Nanobody mutations against Hirsutella EthD

A methionine on one of the target's helices lies at the heart of this site, where aromatic rings from the starting nanobody's CDR1 and CDR3 come together. The target is the Hirsutella protein annotated as ethyl tert-butyl ether degradation EthD, possibly just one domain of it. Nothing here was measured: every structure and every effect on binding comes from a computer prediction.

Target sequence: MPAIVMITYARSPDLQFNHSHYYSTHMPLCNQKWAKYGFQSWDVVEMTEDSPYALMCVMRWTSMEAYQKAMQEEGAEIMADIKNFTNVRPVALKGTVKEQWSAGK

Starting nanobody: QVQLVESGGGLAKPGGSLRLSCVATGTGFRPFEMGWYRQAPGKDRELVAEISANGSAKYADSVKGRFTISRDDAKNAVYLQMSDLKSEDTAVYYCNIEAFRTGSDVEEFYDYWGQGTRVTVSS

Here is the predicted structure of the unmutated complex.
């Protein structure tokens, strides 16, 4: 069953976030390392001002097992890069897709 | 549970060498950053060296060229080769390992610290 993993970065007055590094280095690193593990797509979302999160990355995977294997085998370098773009330790929220609907295609 | 086992500290003369070792025991975790910190009496704890999962190393200016950090991911171990030791290297050295666990609903990140190993450099 497909999985969604949401990587959240909490909003705070002390938040430091290097968007250039995130888009040009960190996310491409994820693409490179996880391409063979069923990593399907991602969206980086700037959250509205009333959100407790400043930014969220929504990742789509072929399965929860695919995500877990990708993290176990190729996650360490990606986790080590977080300090290069933010002073916040992200929180990963994850689940298995039970129902879905799409308007047109 | 994860425990860090440090070894290799002790007494050295100026110009001497020591090799610190730190092995993380336990299962179900994946180290992504490993390092050594030190704290001299009356001073704040400071970074000595750190090594990322891709093998990239960073060093404090005070030890660059004299100390070498390395890691062995098969053993979940990190090492610090200290050469050309100086009296200002006298401190308690702490191993630090940053790791994550998978297989739960929420990814958990951990900072593990050793209890410290004393290095004394004196004539």
């Amino acid at each position: 069953m497909p999985a969604i993993v949401m990587i959240t970065y909490a909003r705070s007055p002390d938040l430091q976030f290097n968007h250039s590094h995130y888009y040009s280095t960190h996310m491409p690193l994820c693409n490179q390392k996880w391409a063979k593990y069923g990593f399907q797509s991602w969206d980086v979302v700037e959250m509205t001002e009333d959100s407790p999160y400043a930014l969220m990355c929504v990742m789509r995977w072929t399965s929860m097992e695919a995500y877990q294997k990708a993290m176990q085998e190729e996650g360490a370098e990606i986790m080590a890069d977080i300090k290069n773009f933010t002073n916040v330790r992200p929180v990963a929220l994850k689940g298995t897709v039970k129902e879905q609907w799409s308007a047109g295609k | 549970q994860v425990q860090l086992v440090e070894s290799g500290g002790g007494l050295a003369k100026p110009g001497g060498s020591l090799r610190l070792s730190c092995v993380a025991t336990g299962t179900g975790f994946r180290p992504f950053e490993m390092g050594w910190y030190r704290q001299a009496p009356g001073k704040d704890r400071e970074l000595v060296a750190e090594i990322s999962a891709n093998g990239s190393a960073k060093y404090a200016d005070s030890v660059k060229g004299r100390f070498t950090i390395s890691r062995d991911d098969a053993k979940n171990a990190v090492y610090l080769q200290m050469s050309d030791l100086k009296s200002e290297d006298t401190a308690v050295y702490y191993c630090n390992i940053e790791a994550f666990r998978t297989g739960s609903d929420v990814e958990e990140f951990y900072d593990y610290w050793g209890q410290g190993t004393r290095v004394t450099v004196s004539s």

Numbering runs sequentially along each chain and follows no antibody scheme. The methionine is target M79, flanked in the helical part of the site by M71, A76 and A80. The binder covers this nonpolar patch with F32, F100 and F109. Around it, binder E33 and E50 pair with target K83, D111 with target R89 on a loop, and E107 with target K94 on a strand. Each mutant is made from the best design so far, called the incumbent, and is compared with it.

Mutant 1. E107→D, in CDR3, is predicted to bind more tightly. The glutamate offers only a salt bridge to target K94. Aspartate keeps that bridge, lies against the lysine, hydrogen bonds to target Y67 and pairs its backbone with that of target A92. Nearby, binder G103 gains a backbone hydrogen bond to K94 and V106 settles on target V91 and L93, while binder R30 and F100 give up some helix contacts. The shorter acid probably draws the loop closer to the strand. This mutant becomes the incumbent.

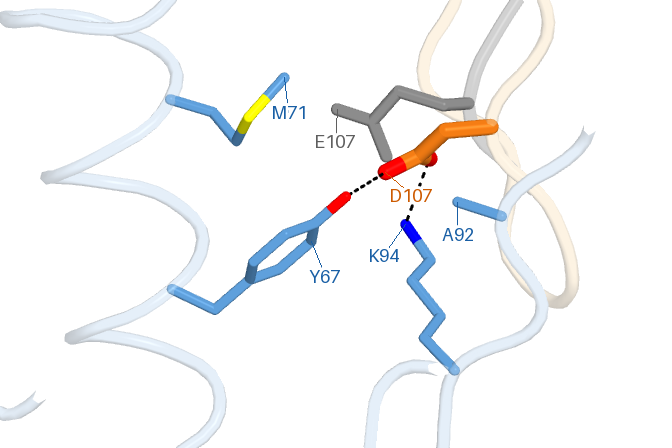
E107→D with target Y67, M71, A92 and K94, showing the old side chain in gray, the new one in orange and target residues in blue. In every panel, a dashed line is a polar contact in that particular model; the text follows the consensus of the predictions, so the two can differ.

Mutant 2. For G103→P in CDR3, the predicted effect is negative. Glycine's backbone hydrogen bond to target K94 disappears, the proline rests on target Q72 instead, and binder V106 leaves target V91. Proline has no amide hydrogen and restricts the backbone, so it may be unable to follow glycine's path. G103 stays.

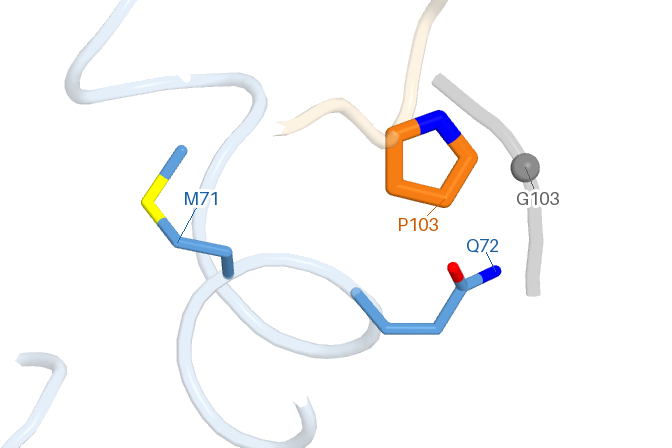
G103→P with target M71 and Q72, the old binder overlaid on the new pose.

Mutant 3. N54→D in CDR2 leaves predicted binding about the same. Neither residue holds a lasting contact with the target in this pose, so the added charge seems to have little to act on. The incumbent is kept.

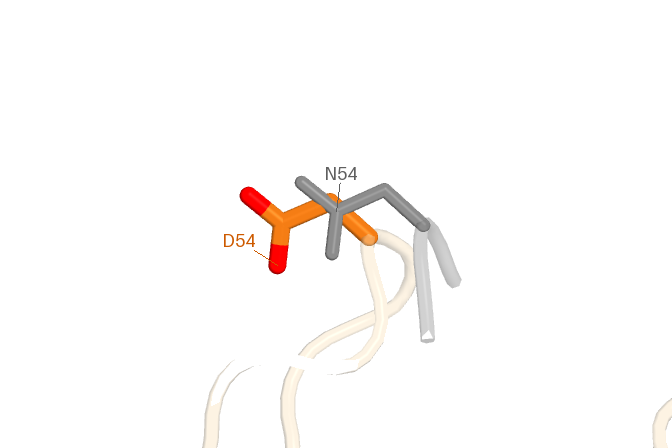
N54→D, with no target residue near enough to be drawn.

Mutant 4. With F100→M in CDR3, the prediction hardly moves. Methionine lies against target M71 and M79 as the ring does, although binder V106 loses target V91 and binder F109 loses target I82. A flexible nonpolar chain apparently serves as well as a ring here. F100 is retained.

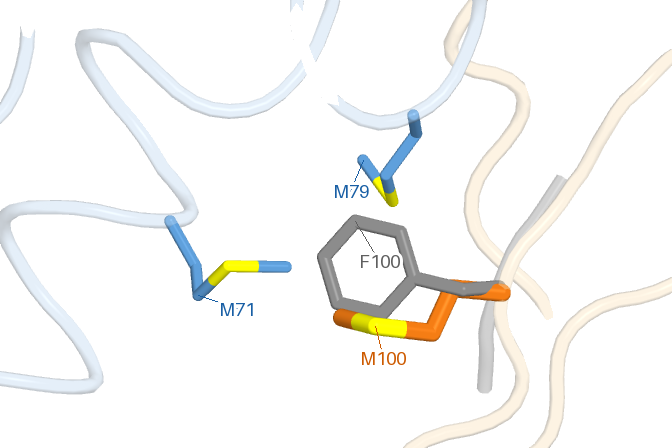
F100→M with target M71 and M79.

Mutant 5. G103→F is predicted to bind more weakly. The backbone hydrogen bond to target K94 survives, and the ring finds no contact of its own. Since proline also scores below glycine, a lost bond cannot be the whole story, and the loop may depend on glycine's small size or backbone freedom. The mutation is dropped.

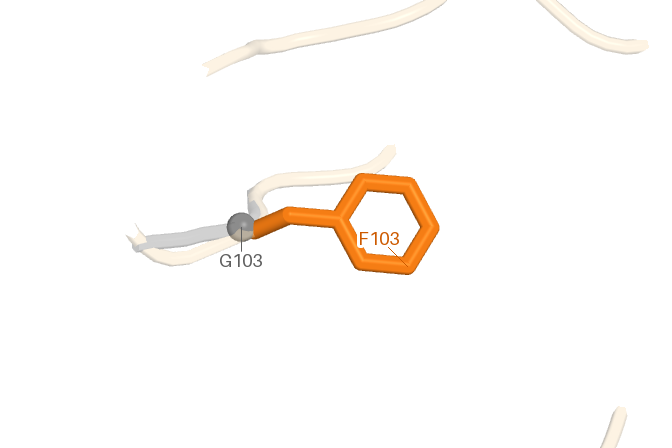
G103→F, with no target residue within drawing range.

Mutant 6. The predicted effect of T102→I, in CDR3, is positive. Threonine only grazes target K94, whereas isoleucine also brushes target Q68 and M71. Exchanging a hydroxyl for more hydrocarbon plausibly suits the edge of the methionine patch, though such light contacts explain the gain only in part. The new incumbent carries D107 and I102.

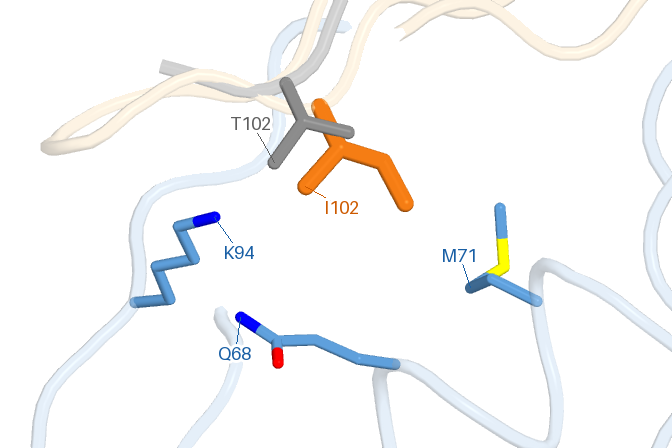
T102→I with target Q68, M71 and K94.

Mutant 7. Weaker binding is predicted for Y110→Q in CDR3. The tyrosine just reaches target R89, and glutamine keeps no regular contact. Binder E108 gains target V91, while binder A53 loses target A76. These small shifts do not clearly account for the result; the ring may help to support the loop. Y110 stays.

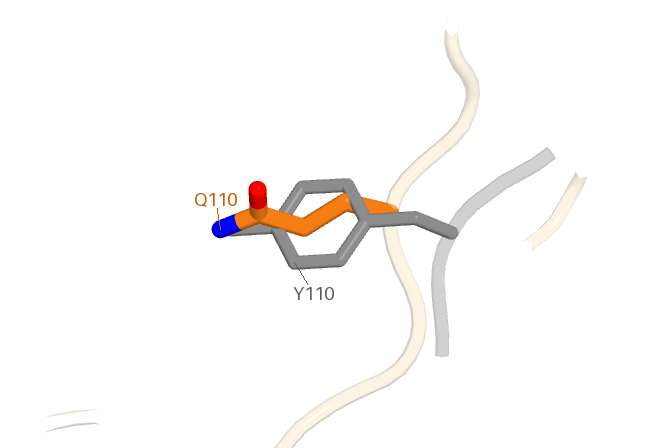
Y110→Q, with no target residue close enough to show.

Mutant 8. E98→L in CDR3 makes no real difference to predicted binding. The glutamate's salt bridge with target R89 gives way to a faint touch from leucine. The bridge may be dispensable because binder D111 also pairs with that arginine. The incumbent stands.

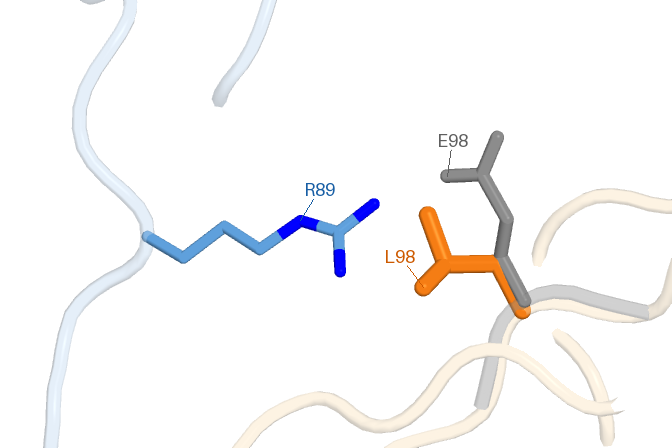
E98→L with target R89.

Mutant 9. V106→L, in CDR3, is predicted to bind more weakly. Valine sits on target V91 and L93, but leucine holds no stable contact despite being larger. Valine branches next to the backbone and favors extended conformations, which may suit a segment running alongside a strand. The mutation is not kept.

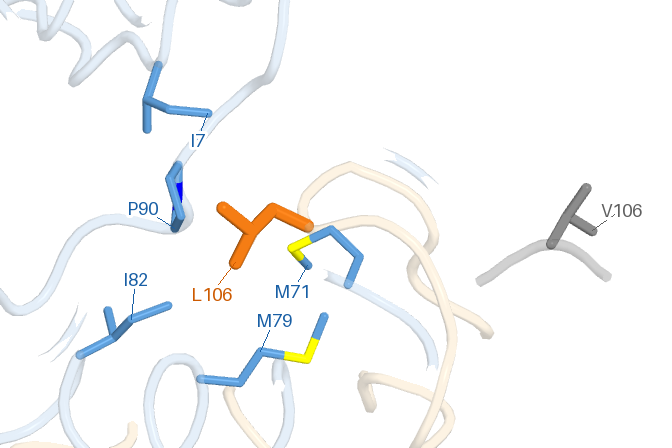
V106→L with target I7, M71, M79, I82 and P90, the old binder superimposed on the new pose.

Mutant 10. E108→G in CDR3 has a negative predicted effect. The glutamate skims target P90 and V91, and glycine skims only P90. Farther away, binder R30 loses target Q72, and binder F32 and A53 both lose target A76. Extra flexibility beside D107 may unsettle the whole pose. E108 remains.

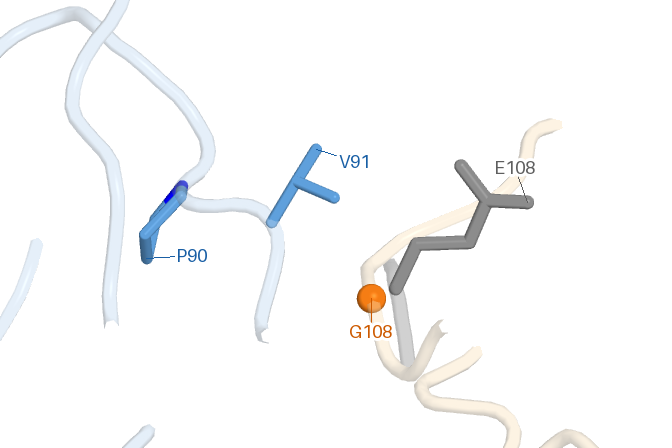
E108→G with target P90 and V91.

Mutant 11. D111→W, in CDR3, lowers predicted affinity. Tryptophan spreads over target I82, K83, N87, V88 and R89, with a backbone hydrogen bond to R89. However, the aspartate's salt bridge to R89 is gone, as are binder E98's bridge and binder F109's contact with that arginine. Binder A53 also leaves target A76. The broader surface apparently cannot make up for leaving R89 without an acidic partner. D111 is kept.

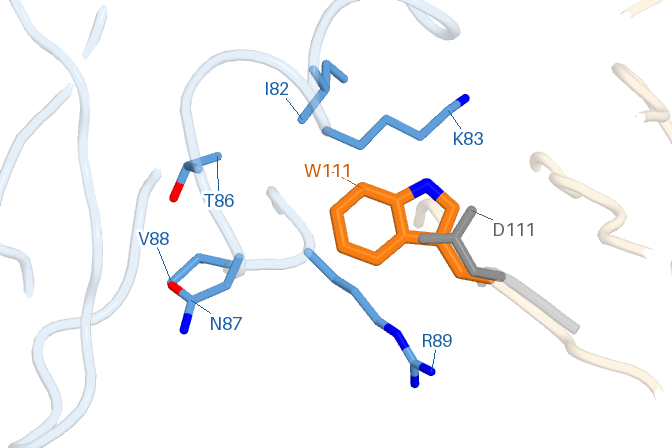
D111→W with target I82, K83, T86, N87, V88 and R89, the old binder overlaid on the new pose.

Mutant 12. D107→N is predicted to bind far more weakly. Aspartate ties together target Y67, A92 and K94, but with asparagine no reliable pose emerges, so its contacts cannot be described. The two residues are almost the same size, which points to the charge as the requirement. Together with the glutamate result, this suggests that both charge and short reach matter. D107 stays.

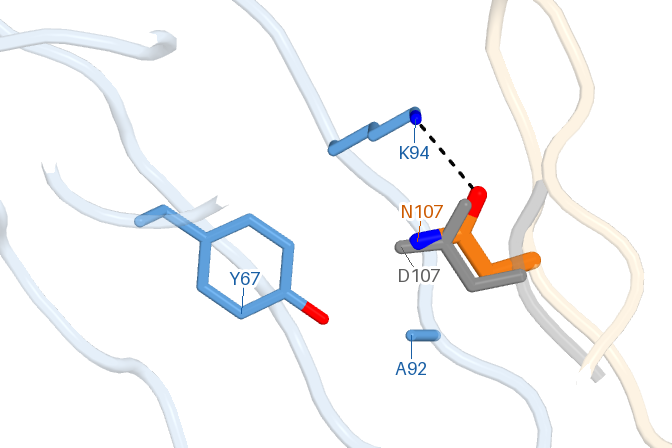
D107→N with target Y67, A92 and K94.

Mutant 13. For F100→L, the predicted effect is roughly neutral. Leucine only grazes target M71, where phenylalanine rests on both M71 and M79. Binder D105 gains a backbone pairing with target K94, and binder E108 replaces V106 on target V91. These adjustments may offset the thinner packing. The incumbent is unchanged.

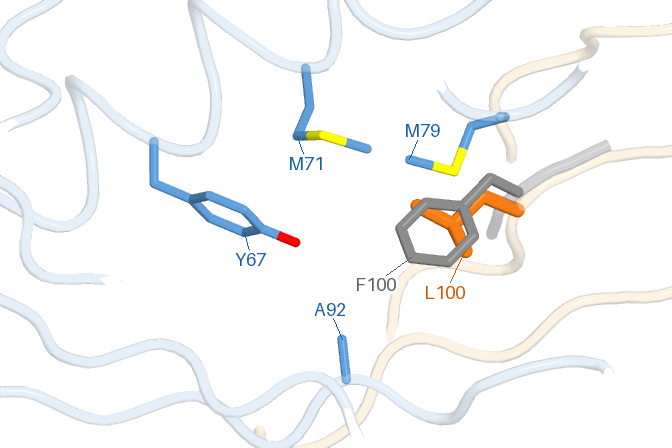
F100→L with target Y67, M71, M79 and A92.

Mutant 14. F32→T, in CDR1, is predicted to bind far more tightly. Threonine touches the same target residues as phenylalanine: A76, M79 and A80. Around it, binder R30 moves from target Q72 to A76, binder A53 and N54 meet target E77, and binder E33 loses its salt bridge to target K83. Alanines leave a helix face with little relief, so a small side chain probably lets CDR1 and CDR2 sit closer than a bulky ring allows. T32 joins D107 and I102 in the incumbent.

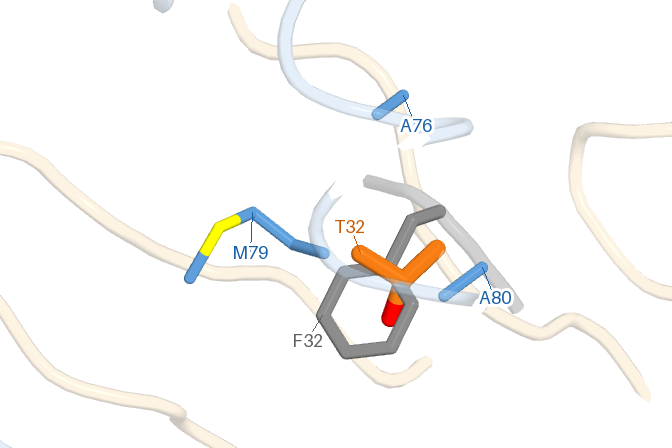
F32→T with target A76, M79 and A80.

Mutant 15. The predicted effect of F100→Y is strongly negative. The ring still lies on target M71 and M79, but binder T32 loses target A76 and binder A53 loses target E77. Methionine and leucine are both tolerated here, albeit before T32 was introduced, so the likely trouble is the hydroxyl, which adds length and polarity in a nonpolar spot. F100 stays.

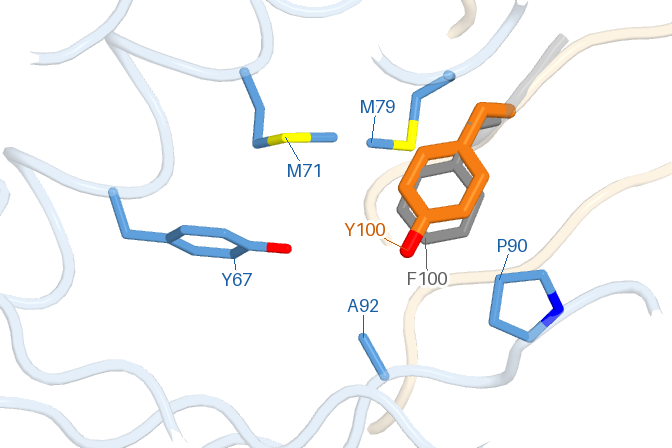
F100→Y with target Y67, M71, M79, P90 and A92.

Mutant 16. Much weaker binding is predicted for E33→N in CDR1. The glutamate makes only glancing contact with target A80 and K83, while asparagine rests on A80 and hydrogen bonds to its backbone. Binder F100 gains target G75 and A76, binder I102 shifts from target Q68 to Q72, and binder R30 and A53 lose target A76 and E77, respectively. The contacts alone do not explain so large a drop. Negative charge near K83 may count even without a salt bridge. The mutation is discarded.

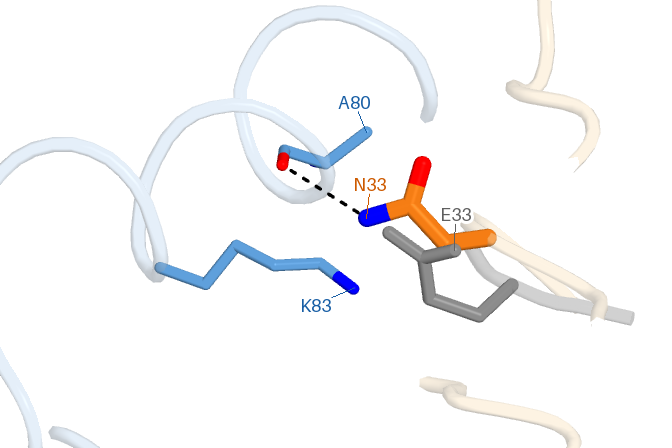
E33→N with target A80 and K83.

The best design overall is mutant 14, which combines E107→D, T102→I and F32→T. It is predicted to bind far more tightly than the starting nanobody, and its interface is modelled with confidence.

Final nanobody: QVQLVESGGGLAKPGGSLRLSCVATGTGFRPTEMGWYRQAPGKDRELVAEISANGSAKYADSVKGRFTISRDDAKNAVYLQMSDLKSEDTAVYYCNIEAFRIGSDVDEFYDYWGQGTRVTVSS

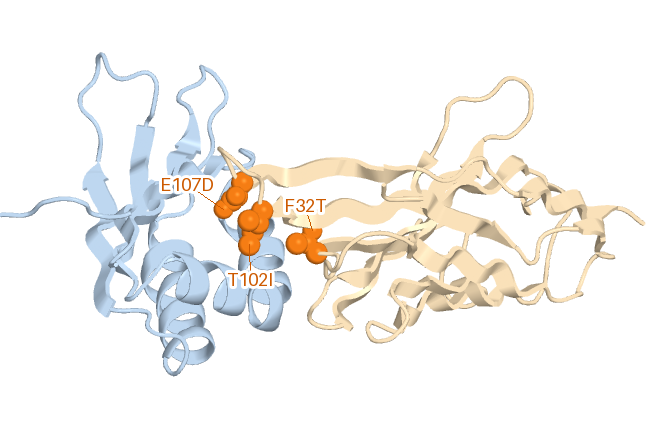
The whole final complex, with the target in pale blue, the binder in pale orange and the side chains that differ from the start as orange spheres.

Along the target's strand, the predictions favor a short acid at binder position 107, where aspartate engages target Y67, A92 and K94. They also favor keeping the loop around it, with glycine at 103, valine at 106, glutamate at 108 and tyrosine at 110.

On the helices, they favor a small residue such as threonine at binder 32, against target A76, M79 and A80. Binder 100 suits a nonpolar side chain beside target M71 and M79, and isoleucine at 102 extends the cover to target Q68. Binder F109, never varied, spans target M79, I82, R89 and P90.

Near target K83 and R89, the predictions favor acids at binder 33 and 111. Binder E98 pairs with both basic residues in the final model, though leucine is tolerated there in an earlier incumbent. The changes to avoid are removing the charge at binder 33, 107 or 111, adding a hydroxyl to the ring at 100, and placing bulk at 32, 103 or 106. Extra contacts at the mutated residue do not by themselves mean tighter predicted binding.